# Side-chain requirements for an antibody against a MoaD/ThiS family protein

The antibody Fv studied here covers a surface of short strands and adjoining loops on a MoaD/ThiS family protein from *Solidesulfovibrio*. This surface combines aliphatic side chains, arginines and exposed backbone, and it extends toward the C-terminal tail.

Target sequence: MSRAVSVRLLAGLARQAASAPPDGRLDLADGETVASLAARCGVDPAAVGTVLVNGRAAGPEVRLAPGDDVVFVPPITGG

Starting design: VH: EVKLVESGGGLVKPGGSLKLSCAASGFTLEEYLISWVRQTPEKRLEWVVSILFDDYKLYLDSVKGRFTVSRDNARNILYLQMTSLRSEDTAMYFCARFYQDIEDGYFIIDVWGAGTSVTVSS VL: DVLMTQTPLSLPVSLGDQASISCRSSQTLDNSDGNLLVDWFLQKPGQSPKLLIYKGSNRESGVPDRFSGSGSGTDFTLKISRVEAEDLGVYYCFQGQQVPYTFGGGTKLEIK

In silico complex, binder last:
Amino acid sequence: MSRAVSVRLLAGLARQAASAPPDGRLDLADGETVASLAARCGVDPAAVGTVLVNGRAAGPEVRLAPGDDVVFVPPITGG
Amino acid sequence: EVKLVESGGGLVKPGGSLKLSCAASGFTLEEYLISWVRQTPEKRLEWVVSILFDDYKLYLDSVKGRFTVSRDNARNILYLQMTSLRSEDTAMYFCARFYQDIEDGYFIIDVWGAGTSVTVSS
Amino acid sequence: DVLMTQTPLSLPVSLGDQASISCRSSQTLDNSDGNLLVDWFLQKPGQSPKLLIYKGSNRESGVPDRFSGSGSGTDFTLKISRVEAEDLGVYYCFQGQQVPYTFGGGTKLEIK
């Protein structure tokens, strides 16, 4: 509980993510990054357009902390 | 042609309520980060709220609990329900579309509406 | 919150002058690749804002090459090499990296 993050996979990412937590909570592994969290959820890196960590756009190497709110956004194909 | 048209602005007393609409054409609102941005009488621009896929919403702290963003996907209309209005909410309210930059994964405003005026005054 | 501070507030010019507008952020707005995540808008009189420069130095489609953006870290600059009448209005810098998204206070480019 004290070492968990909230994870939200928007649109089709939830369907792709075979290992996504059903309640949107995941215990942090030691040294967890955006990239490692995505891998643990089964998210294909090519299917992600934006990652928001506490509302900040974040790259794959960004380290996560307990209580972080992580949102994976697929590429927007319009325009 | 991509277009955003706001309506529903007006004069309202402090503590009152107002609902703004933004009709989109040329693209599907549900597929973009769509936002309300306001411009005060002093010409300051202030982001207010955004909505994205799956009704993921982001609010400016000062409007949280008073403003509710929503979307009618069938009609392609964005709404802003404002309650408990204050004089500092007086502004021109713009609907804005954010473009996603894939390289850096952040959002850039690429389309603005013409705006609708809200005045909160006794 | 990321504070965006623009200077000057008002910039009177003659047509044909160079113009330089400064924006400073309270936090670094670059990514790990060194790209600057600052955008610039122009709001002409009676109009809504329009995207001019994105990611520090990239001109939006249709924006003349007399507009250029540059910067590093927390300091960003918009330059106009030769001001034309169509360039008059209020310029805003903007960061869309960190919620709440924030604008600079604006710089009014006007004829002296």
């Amino acid at each position: 509980m004290s070492r968990a993050v909230s994870v939200r996979l928007l649109a089709g990412l939830a369907r792709q993510a075979a290992s996504a937590p059903p309640d949107g909570r995941l215990d942090l592994a030691d040294g967890e990054t955006v990239a490692s969290l995505a891998a643990r959820c089964g998210v294909d890196p090519a299917a992600v357009g934006t990652v928001l960590v506490n509302g900040r756009a974040a790259g794959p190497e960004v380290r996560l902390a307990p209580g972080d709110d992580v949102v994976f956004v697929p590429p927007i194909t319009g325009g | 042609e991509v277009k955003l048209v706001e309506s529903g602005g007006g004069l309202v007393k402090p503590g009152g309520s107002l609902k703004l609409s933004c009709a989109a054409s040329g693209f599907t609102l549900e597929e973009y980060l769509i936002s309300w941005v306001r411009q005060t009488p002093e010409k300051r621009l202030e982001w207010v709220v955004s909505i994205l896929f799956d009704d993921y919403k982001l609010y400016l702290d000062s409007v949280k609990g008073r403003f509710t963003v929503s979307r009618d996907n069938a009609r392609n209309i964005l709404y802003l329900q404002m309650t408990s209005l204050r004089s500092e909410d007086t502004a021109m309210y713009f609907c804005a579309r954010f473009y996603q930059d894939i390289e850096d994964g952040y959002f850039i405003i690429d389309v603005w509406g013409a705006g609708t005026s809200v005045t909160v005054s006794s | 919150d990321v504070l965006m501070t623009q200077t000057p507030l008002s910039l009177p010019v003659s047509l044909g002058d160079q113009a330089s507008i400064s924006c400073r952020s309270s936090q670094t707005l670059d990514n790990s690749d060194g790209n600057l995540l600052v955008d610039w808008f122009l709001q002409k009189p009676g109009q809504s804002p329009k995207l001019l420069i994105y990611k520090g130095s990239n001109r939006e489609s249709g924006v003349p090459d007399r507009f250029s953006g540059s910067g590093s870290g927390t300091d960003f600059t918009l330059k106009i090499s030769r001001v034309e009448a169509e360039d008059l209005g209020v310029y805003y810098c903007f960061q869309g990296q960190q919620v709440p998204y924030t604008f600079g206070g604006g710089t009014k480019l006007e004829i002296k």

Residues are numbered sequentially along each chain, not by an antibody convention. All structures and outcomes below are computed predictions, plausible but untested by experiment. Each variant is built on and compared with the reference, the best design so far.

## Heavy-chain Leu52 to Ile, Gly105 to Ser and Phe107 to Leu

In the starting design, heavy-chain Leu52 rests against target Leu10 and Val73. Heavy-chain Gly105 hydrogen-bonds through its backbone to target Thr50, which heavy-chain Phe107 also contacts. With Ile, Ser and Leu in their places, predicted binding falls sharply. The variant has no reliable pose, so the cause cannot be traced to one edit.

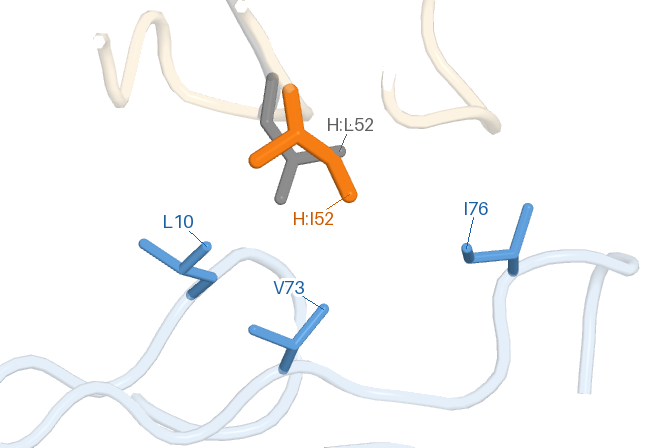
Heavy-chain Leu52 to Ile near target Leu10, Val73 and Ile76, with the old side chain gray, the new one orange and target residues blue. Only one of the repeated predictions is pictured each time, with dashes for its possible hydrogen bonds; the discussion ignores those that don't recur across predictions.

## Heavy-chain Tyr32 to Leu and Tyr56 to Arg, light-chain Gln98 to Asp

Heavy-chain Tyr32 contacts target Ile76, heavy-chain Tyr56 covers target Arg8, Leu10 and Val71, and light-chain Gln98 lies against target Arg56. Introduced together, these edits are a large setback for predicted binding. No dependable complex emerges. Repulsion between the new arginine and target Arg8 is one possible contributor.

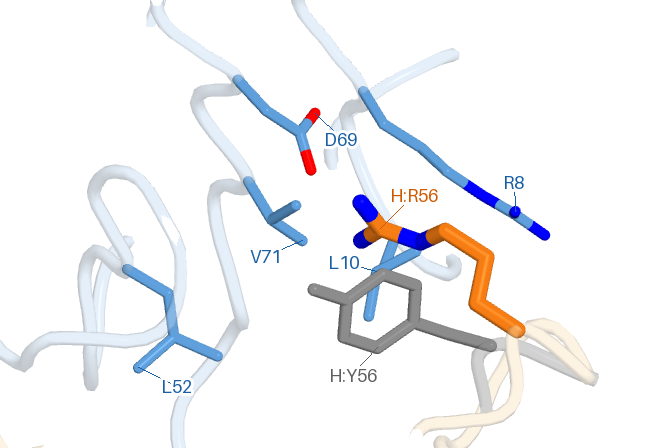
Heavy-chain Tyr56 to Arg, overlaid on the reference pose near target Arg8, Leu10 and Val71.

## Heavy-chain Tyr56 to Met and Gly105 to Phe, light-chain Gln98 to His

The replaced residues meet the target at the Leu10 patch, Thr50 and Arg56, respectively. The modelled complex is likely much looser than with the reference. Its geometry is uncertain, though a phenyl ring may be hard to accommodate where glycine brings the loop close to the target.

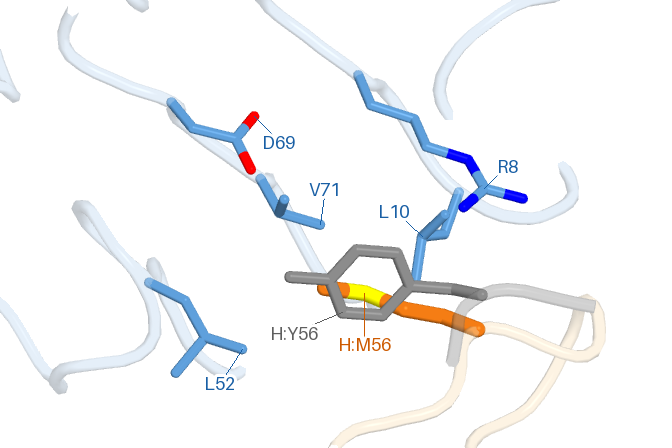
Heavy-chain Tyr56 to Met beside target Arg8, Leu10 and Val71.

## Heavy-chain Phe53 to Met, Ile102 to Gln and Phe107 to Arg

Heavy-chain Phe53 spans target Leu10, Ala11, Val73 and Pro74, while heavy-chain Ile102 and Phe107 meet target Pro75 and Thr50. When the binder is modified through these edits, its predicted affinity falls steeply. The antibody cannot be placed with confidence, perhaps because flexible or polar side chains are poor substitutes for shaped hydrophobic ones.

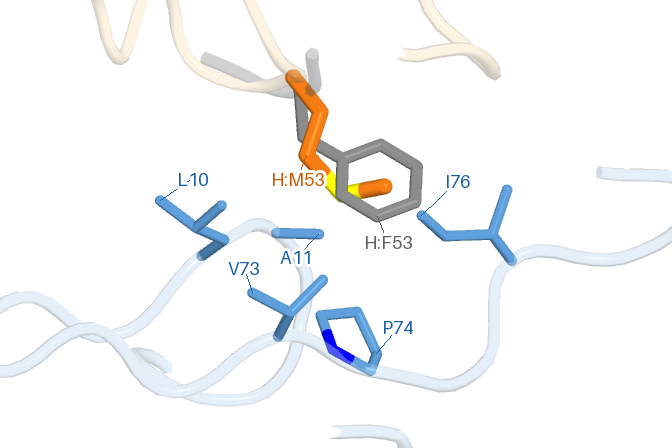
Heavy-chain Phe53 to Met among target Leu10, Ala11, Val73 and Pro74.

## Heavy-chain Gly105 to Arg, Tyr106 to Arg and Phe107 to Leu

All three original residues adjoin target Thr50, although heavy-chain Tyr106 only grazes it and target Ala57. With the edits in place, predicted binding falls. The pose is unresolved, but two bulky, charged neighbours could plausibly distort this stretch of CDR-H3.

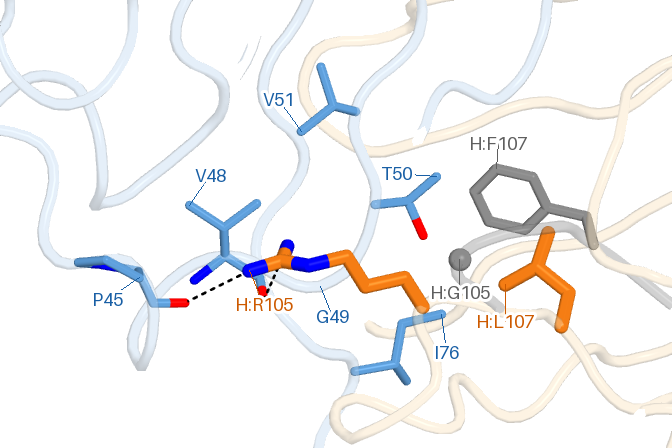
Heavy-chain Gly105 to Arg and Phe107 to Leu near target Gly49, Thr50 and Ile76.

## Heavy-chain Leu52 to Met and Asp54 to Gln

Heavy-chain Leu52 contacts target Leu10 and Val73. Heavy-chain Asp54 hydrogen-bonds through its backbone to target Arg8 and through its side chain to the backbone of target Ala11. In this binder, the pair of edits is a major setback for predicted binding. No trustworthy pose remains, and one possibility is that glutamine is too long to reproduce the aspartate's bond.

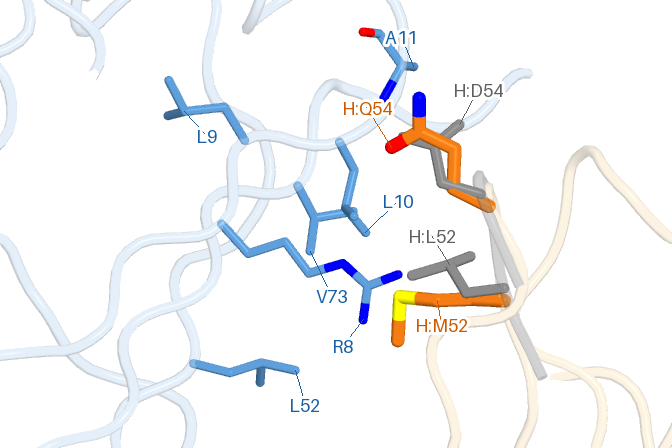
Heavy-chain Asp54 to Gln and Leu52 to Met near target Arg8, Leu10, Ala11 and Val73.

## Heavy-chain Tyr99 to Ile, light-chain Gln97 to Leu

Heavy-chain Tyr99 has no persistent target contact. Light-chain Gln97 leans on target Arg56 and shares a backbone-to-backbone hydrogen bond with target Ala57. The complex bearing these edits is predicted to be much tighter than with the reference, and both are carried forward.

Light-chain Leu97 preserves the earlier contacts and adds packing against target Ala57, whose methyl group is a natural partner for leucine. Heavy-chain Ile99 still makes no lasting contact but could influence the shape of CDR-H3, so neither edit can take sole credit.

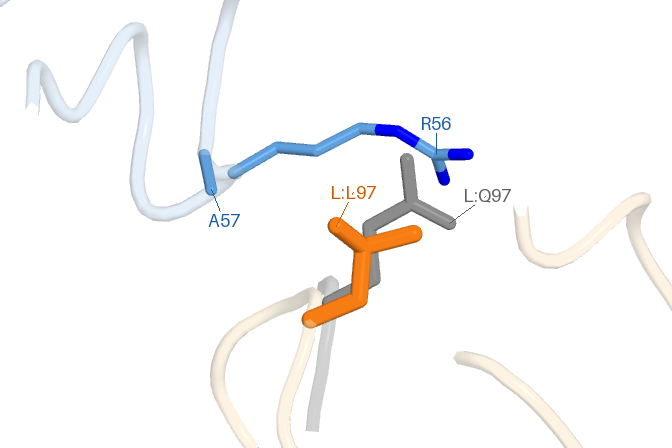
Light-chain Gln97 to Leu beside target Arg56 and Ala57.

## Heavy-chain Glu31 to Asp, light-chain Leu36 to Asn and Gly56 to Ala

Heavy-chain Glu31 brushes target Ile76 and Thr77, and neither light-chain residue consistently reaches the target. With the binder modified in this way, its predicted affinity holds about steady, and the edits are not kept. Heavy-chain Asp31 only skims target Ile76 and the other two remain out of contact, which probably explains the indifference.

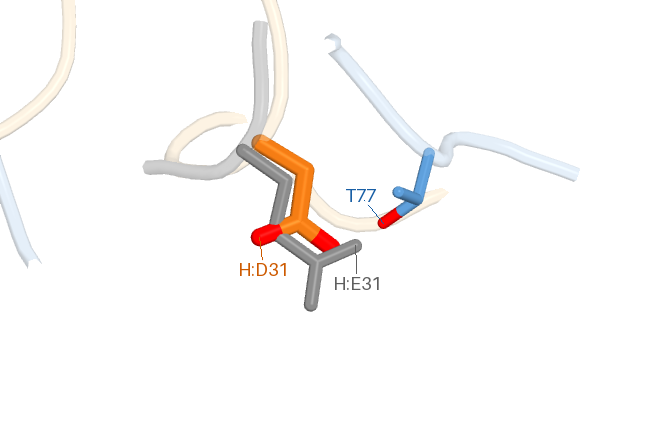
Heavy-chain Glu31 to Asp near target Thr77.

## Heavy-chain Glu31 to Lys, light-chain Thr28 to Ser

Heavy-chain Glu31 lies at the fringe of target Ile76 and Thr77, while the backbone of light-chain Thr28 hydrogen-bonds to target Arg56. With Lys and Ser in place, predicted binding stays roughly level and the reference stands. Both new residues repeat the old contacts. Charge seems to matter little at this fringe, and a backbone bond can survive a change of side chain.

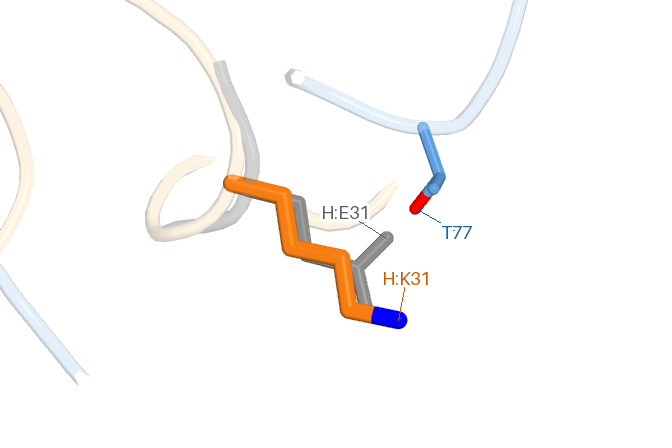
Heavy-chain Glu31 to Lys near target Thr77.

## Light-chain Thr28 to Arg and Asn31 to Tyr

Light-chain Thr28 makes its backbone bond to target Arg56, and light-chain Asn31 lightly touches target Ala57, Ala58 and Gly59. Introduced into the reference, these edits are a setback for predicted binding.

Light-chain Arg28 retains the bond, while light-chain Tyr31 settles against target Ala58 and Gly59 and hydrogen-bonds to the backbone of the former. However, heavy-chain Gln100 loses its packing against target Pro75. The local gain may shift the antibody at the expense of a more central contact.

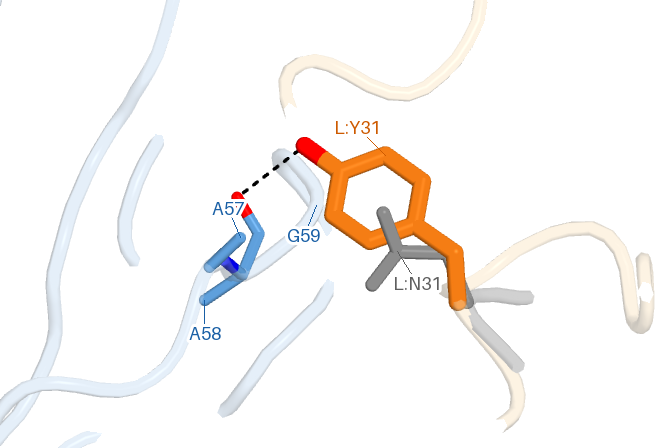
Light-chain Asn31 to Tyr beside target Ala57, Ala58 and Gly59.

## Heavy-chain Tyr32 to Phe and Tyr56 to Met

In the reference, heavy-chain Tyr32 contacts target Ile76 and Gly78 and hydrogen-bonds to the backbone of target Thr77 and Gly78. Heavy-chain Tyr56 covers target Arg8, Leu10 and Val71. The modelled complex is likely about as tight as with the reference, which is retained.

Heavy-chain Phe32 loses the hydrogen bonds but lies along target Ile76 through Gly78, and heavy-chain Met56 covers the same patch as tyrosine. Packing appears to matter more than either hydroxyl. This also suggests that methionine was not the main problem in the earlier variant containing it.

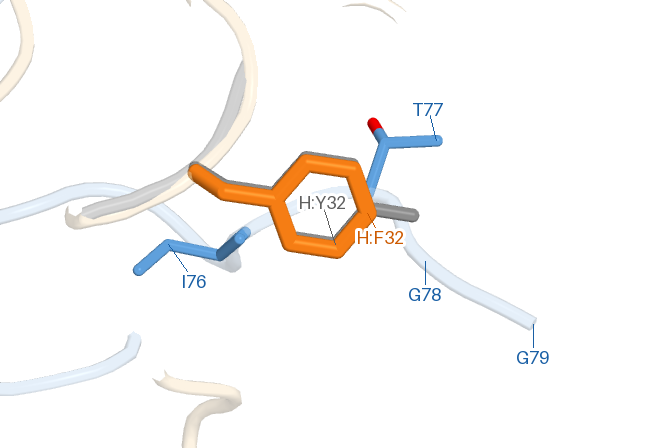
Heavy-chain Tyr32 to Phe along target Ile76, Thr77, Gly78 and Gly79.

## Heavy-chain Leu33 to Val, Leu58 to Met and Ile102 to Leu

Heavy-chain Leu33 grazes target Ile76, heavy-chain Leu58 has no stable contact, and heavy-chain Ile102 now only brushes target Gly49. Through these edits the binder's predicted affinity rises, and the variant becomes the reference.

Heavy-chain Met58 reaches target Leu52, and heavy-chain Leu102 fits against target Gly49 and Pro75, while heavy-chain Val33 remains marginal. Heavy-chain Asp54 gains packing against target Leu10 but loses its backbone bond to target Arg8. Broader hydrophobic coverage is a likely reason for the gain, although no edit is isolated.

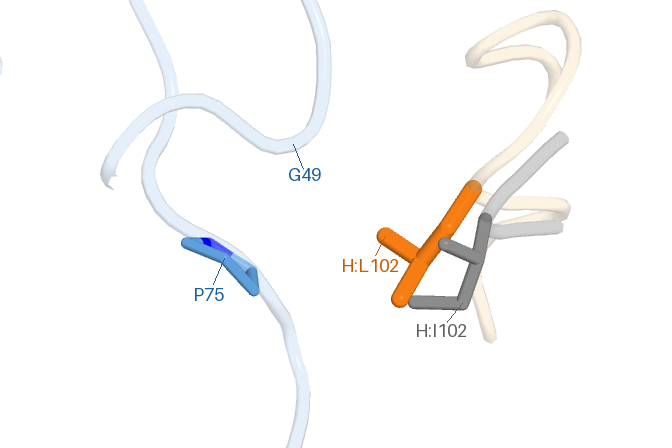
Heavy-chain Ile102 to Leu beside target Gly49 and Pro75.

## Heavy-chain Glu31 to Asp and Tyr56 to Met, light-chain Asp33 to Asn

Heavy-chain Glu31 skims the target's tail, heavy-chain Tyr56 still covers target Arg8, Leu10 and Val71, and light-chain Asp33 makes no sustained contact. With these edits in place, predicted binding rises, and all three are carried forward.

The edited positions gain no contacts, but light-chain Asn31 acquires a hydrogen bond to the backbone of target Ala57. Both heavy-chain edits appeared earlier in neutral variants, so removing the light-chain charge may help by adjusting CDR-L1. The backgrounds differ, however, and that attribution is tentative.

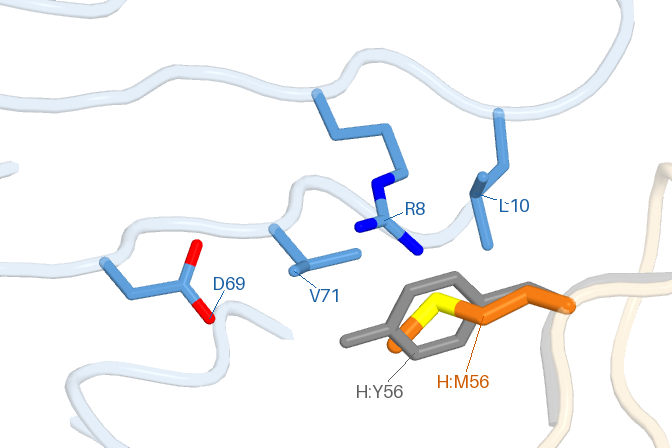
Heavy-chain Tyr56 to Met near target Arg8, Leu10, Asp69 and Val71.

## Heavy-chain Asp31 to Leu, Asp54 to Met and Leu102 to Thr

Heavy-chain Asp31 scarcely reaches target Ile76, and heavy-chain Leu102 covers target Gly49 and Pro75. Heavy-chain Asp54 contacts target Leu10 and bonds to the backbone of target Ala11. Together the edits are a severe setback for predicted binding. The pose becomes uncertain, possibly because methionine cannot replace the aspartate's bond and threonine offers less nonpolar surface than leucine.

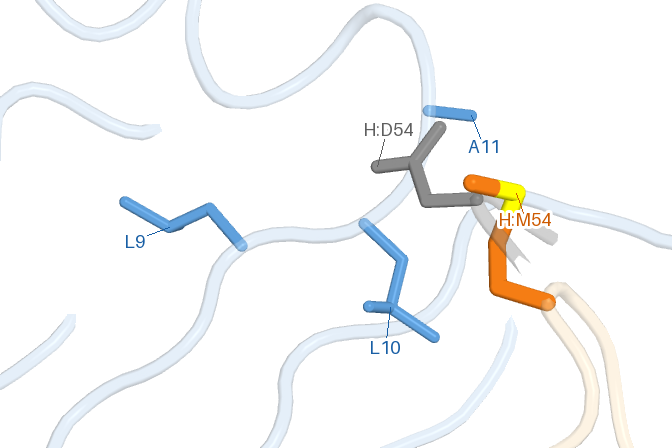
Heavy-chain Asp54 to Met beside target Leu9, Leu10 and Ala11.

## Heavy-chain Leu52 to His and Phe53 to Ser

Both original residues contact target Leu10, and heavy-chain Phe53 also meets target Ala11, Val73, Pro74 and Ile76. The resulting complex is expected to be far looser than with the reference. No reliable pose is found, and polar side chains probably leave this hydrophobic patch poorly covered.

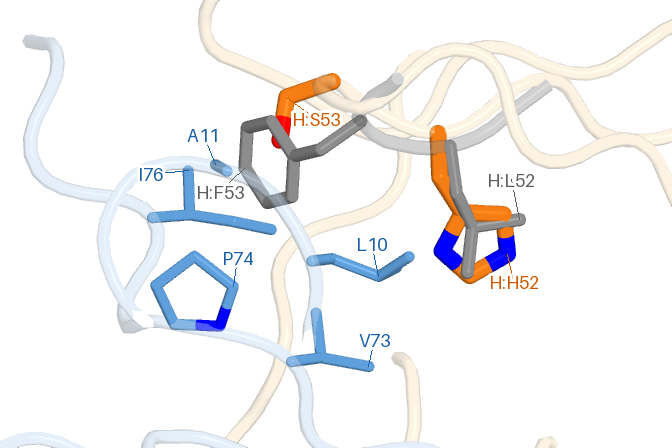
Heavy-chain Phe53 to Ser and Leu52 to His, overlaid on the reference pose near target Leu10, Val73 and Pro74.

## The final design and what the predictions favor

The best design is the reference established by heavy-chain Glu31 to Asp and Tyr56 to Met with light-chain Asp33 to Asn. It also carries heavy-chain Val33, Met58, Ile99 and Leu102 and light-chain Leu97. Its interface is confidently modelled, and it is predicted to bind far better than the start.

Final design: VH: EVKLVESGGGLVKPGGSLKLSCAASGFTLEDYVISWVRQTPEKRLEWVVSILFDDMKMYLDSVKGRFTVSRDNARNILYLQMTSLRSEDTAMYFCARFIQDLEDGYFIIDVWGAGTSVTVSS VL: DVLMTQTPLSLPVSLGDQASISCRSSQTLDNSNGNLLVDWFLQKPGQSPKLLIYKGSNRESGVPDRFSGSGSGTDFTLKISRVEAEDLGVYYCFQGLQVPYTFGGGTKLEIK

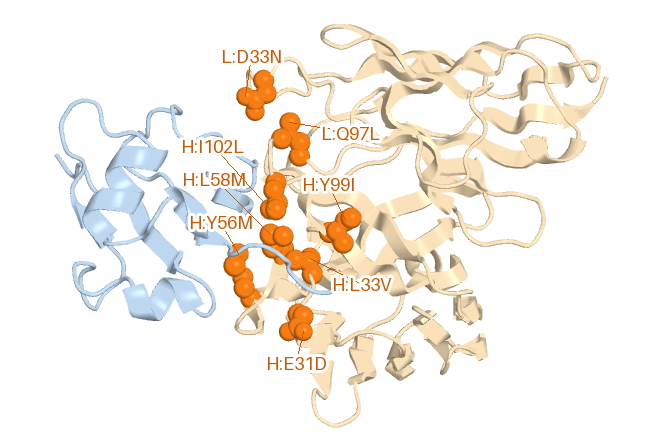
The final complex, with the target pale blue, the binder pale orange and side chains that differ from the start as orange spheres.

The predictions favor hydrophobic cover over target Leu10 and the stretch from Val73 to Ile76, supplied by heavy-chain Leu52, Phe53 and Leu102. Heavy-chain position 56 accepts Tyr or Met, position 32 accepts Tyr or Phe, and Met58 extends the cover to target Leu52.

They also favor hydrogen bonds around this patch. Heavy-chain Asp54 engages the backbone of target Ala11, and heavy-chain Gln100, never edited, engages target Thr50 and the backbone of Pro74 and Ile76. Heavy-chain Gly105 and Phe107 adjoin target Thr50. The light chain holds target Gly55 to Ala57 largely through backbone bonds, with nonpolar packing from light-chain Leu97.

Peripheral heavy-chain position 31 tolerates either charge. The predictions argue against replacing heavy-chain Leu52, Phe53, Asp54, Gly105 or Phe107, since every variant altering them fares worse, though always with other edits present. They also caution against bulky additions to CDR-L1 that gain contacts at the rim while a central one is lost.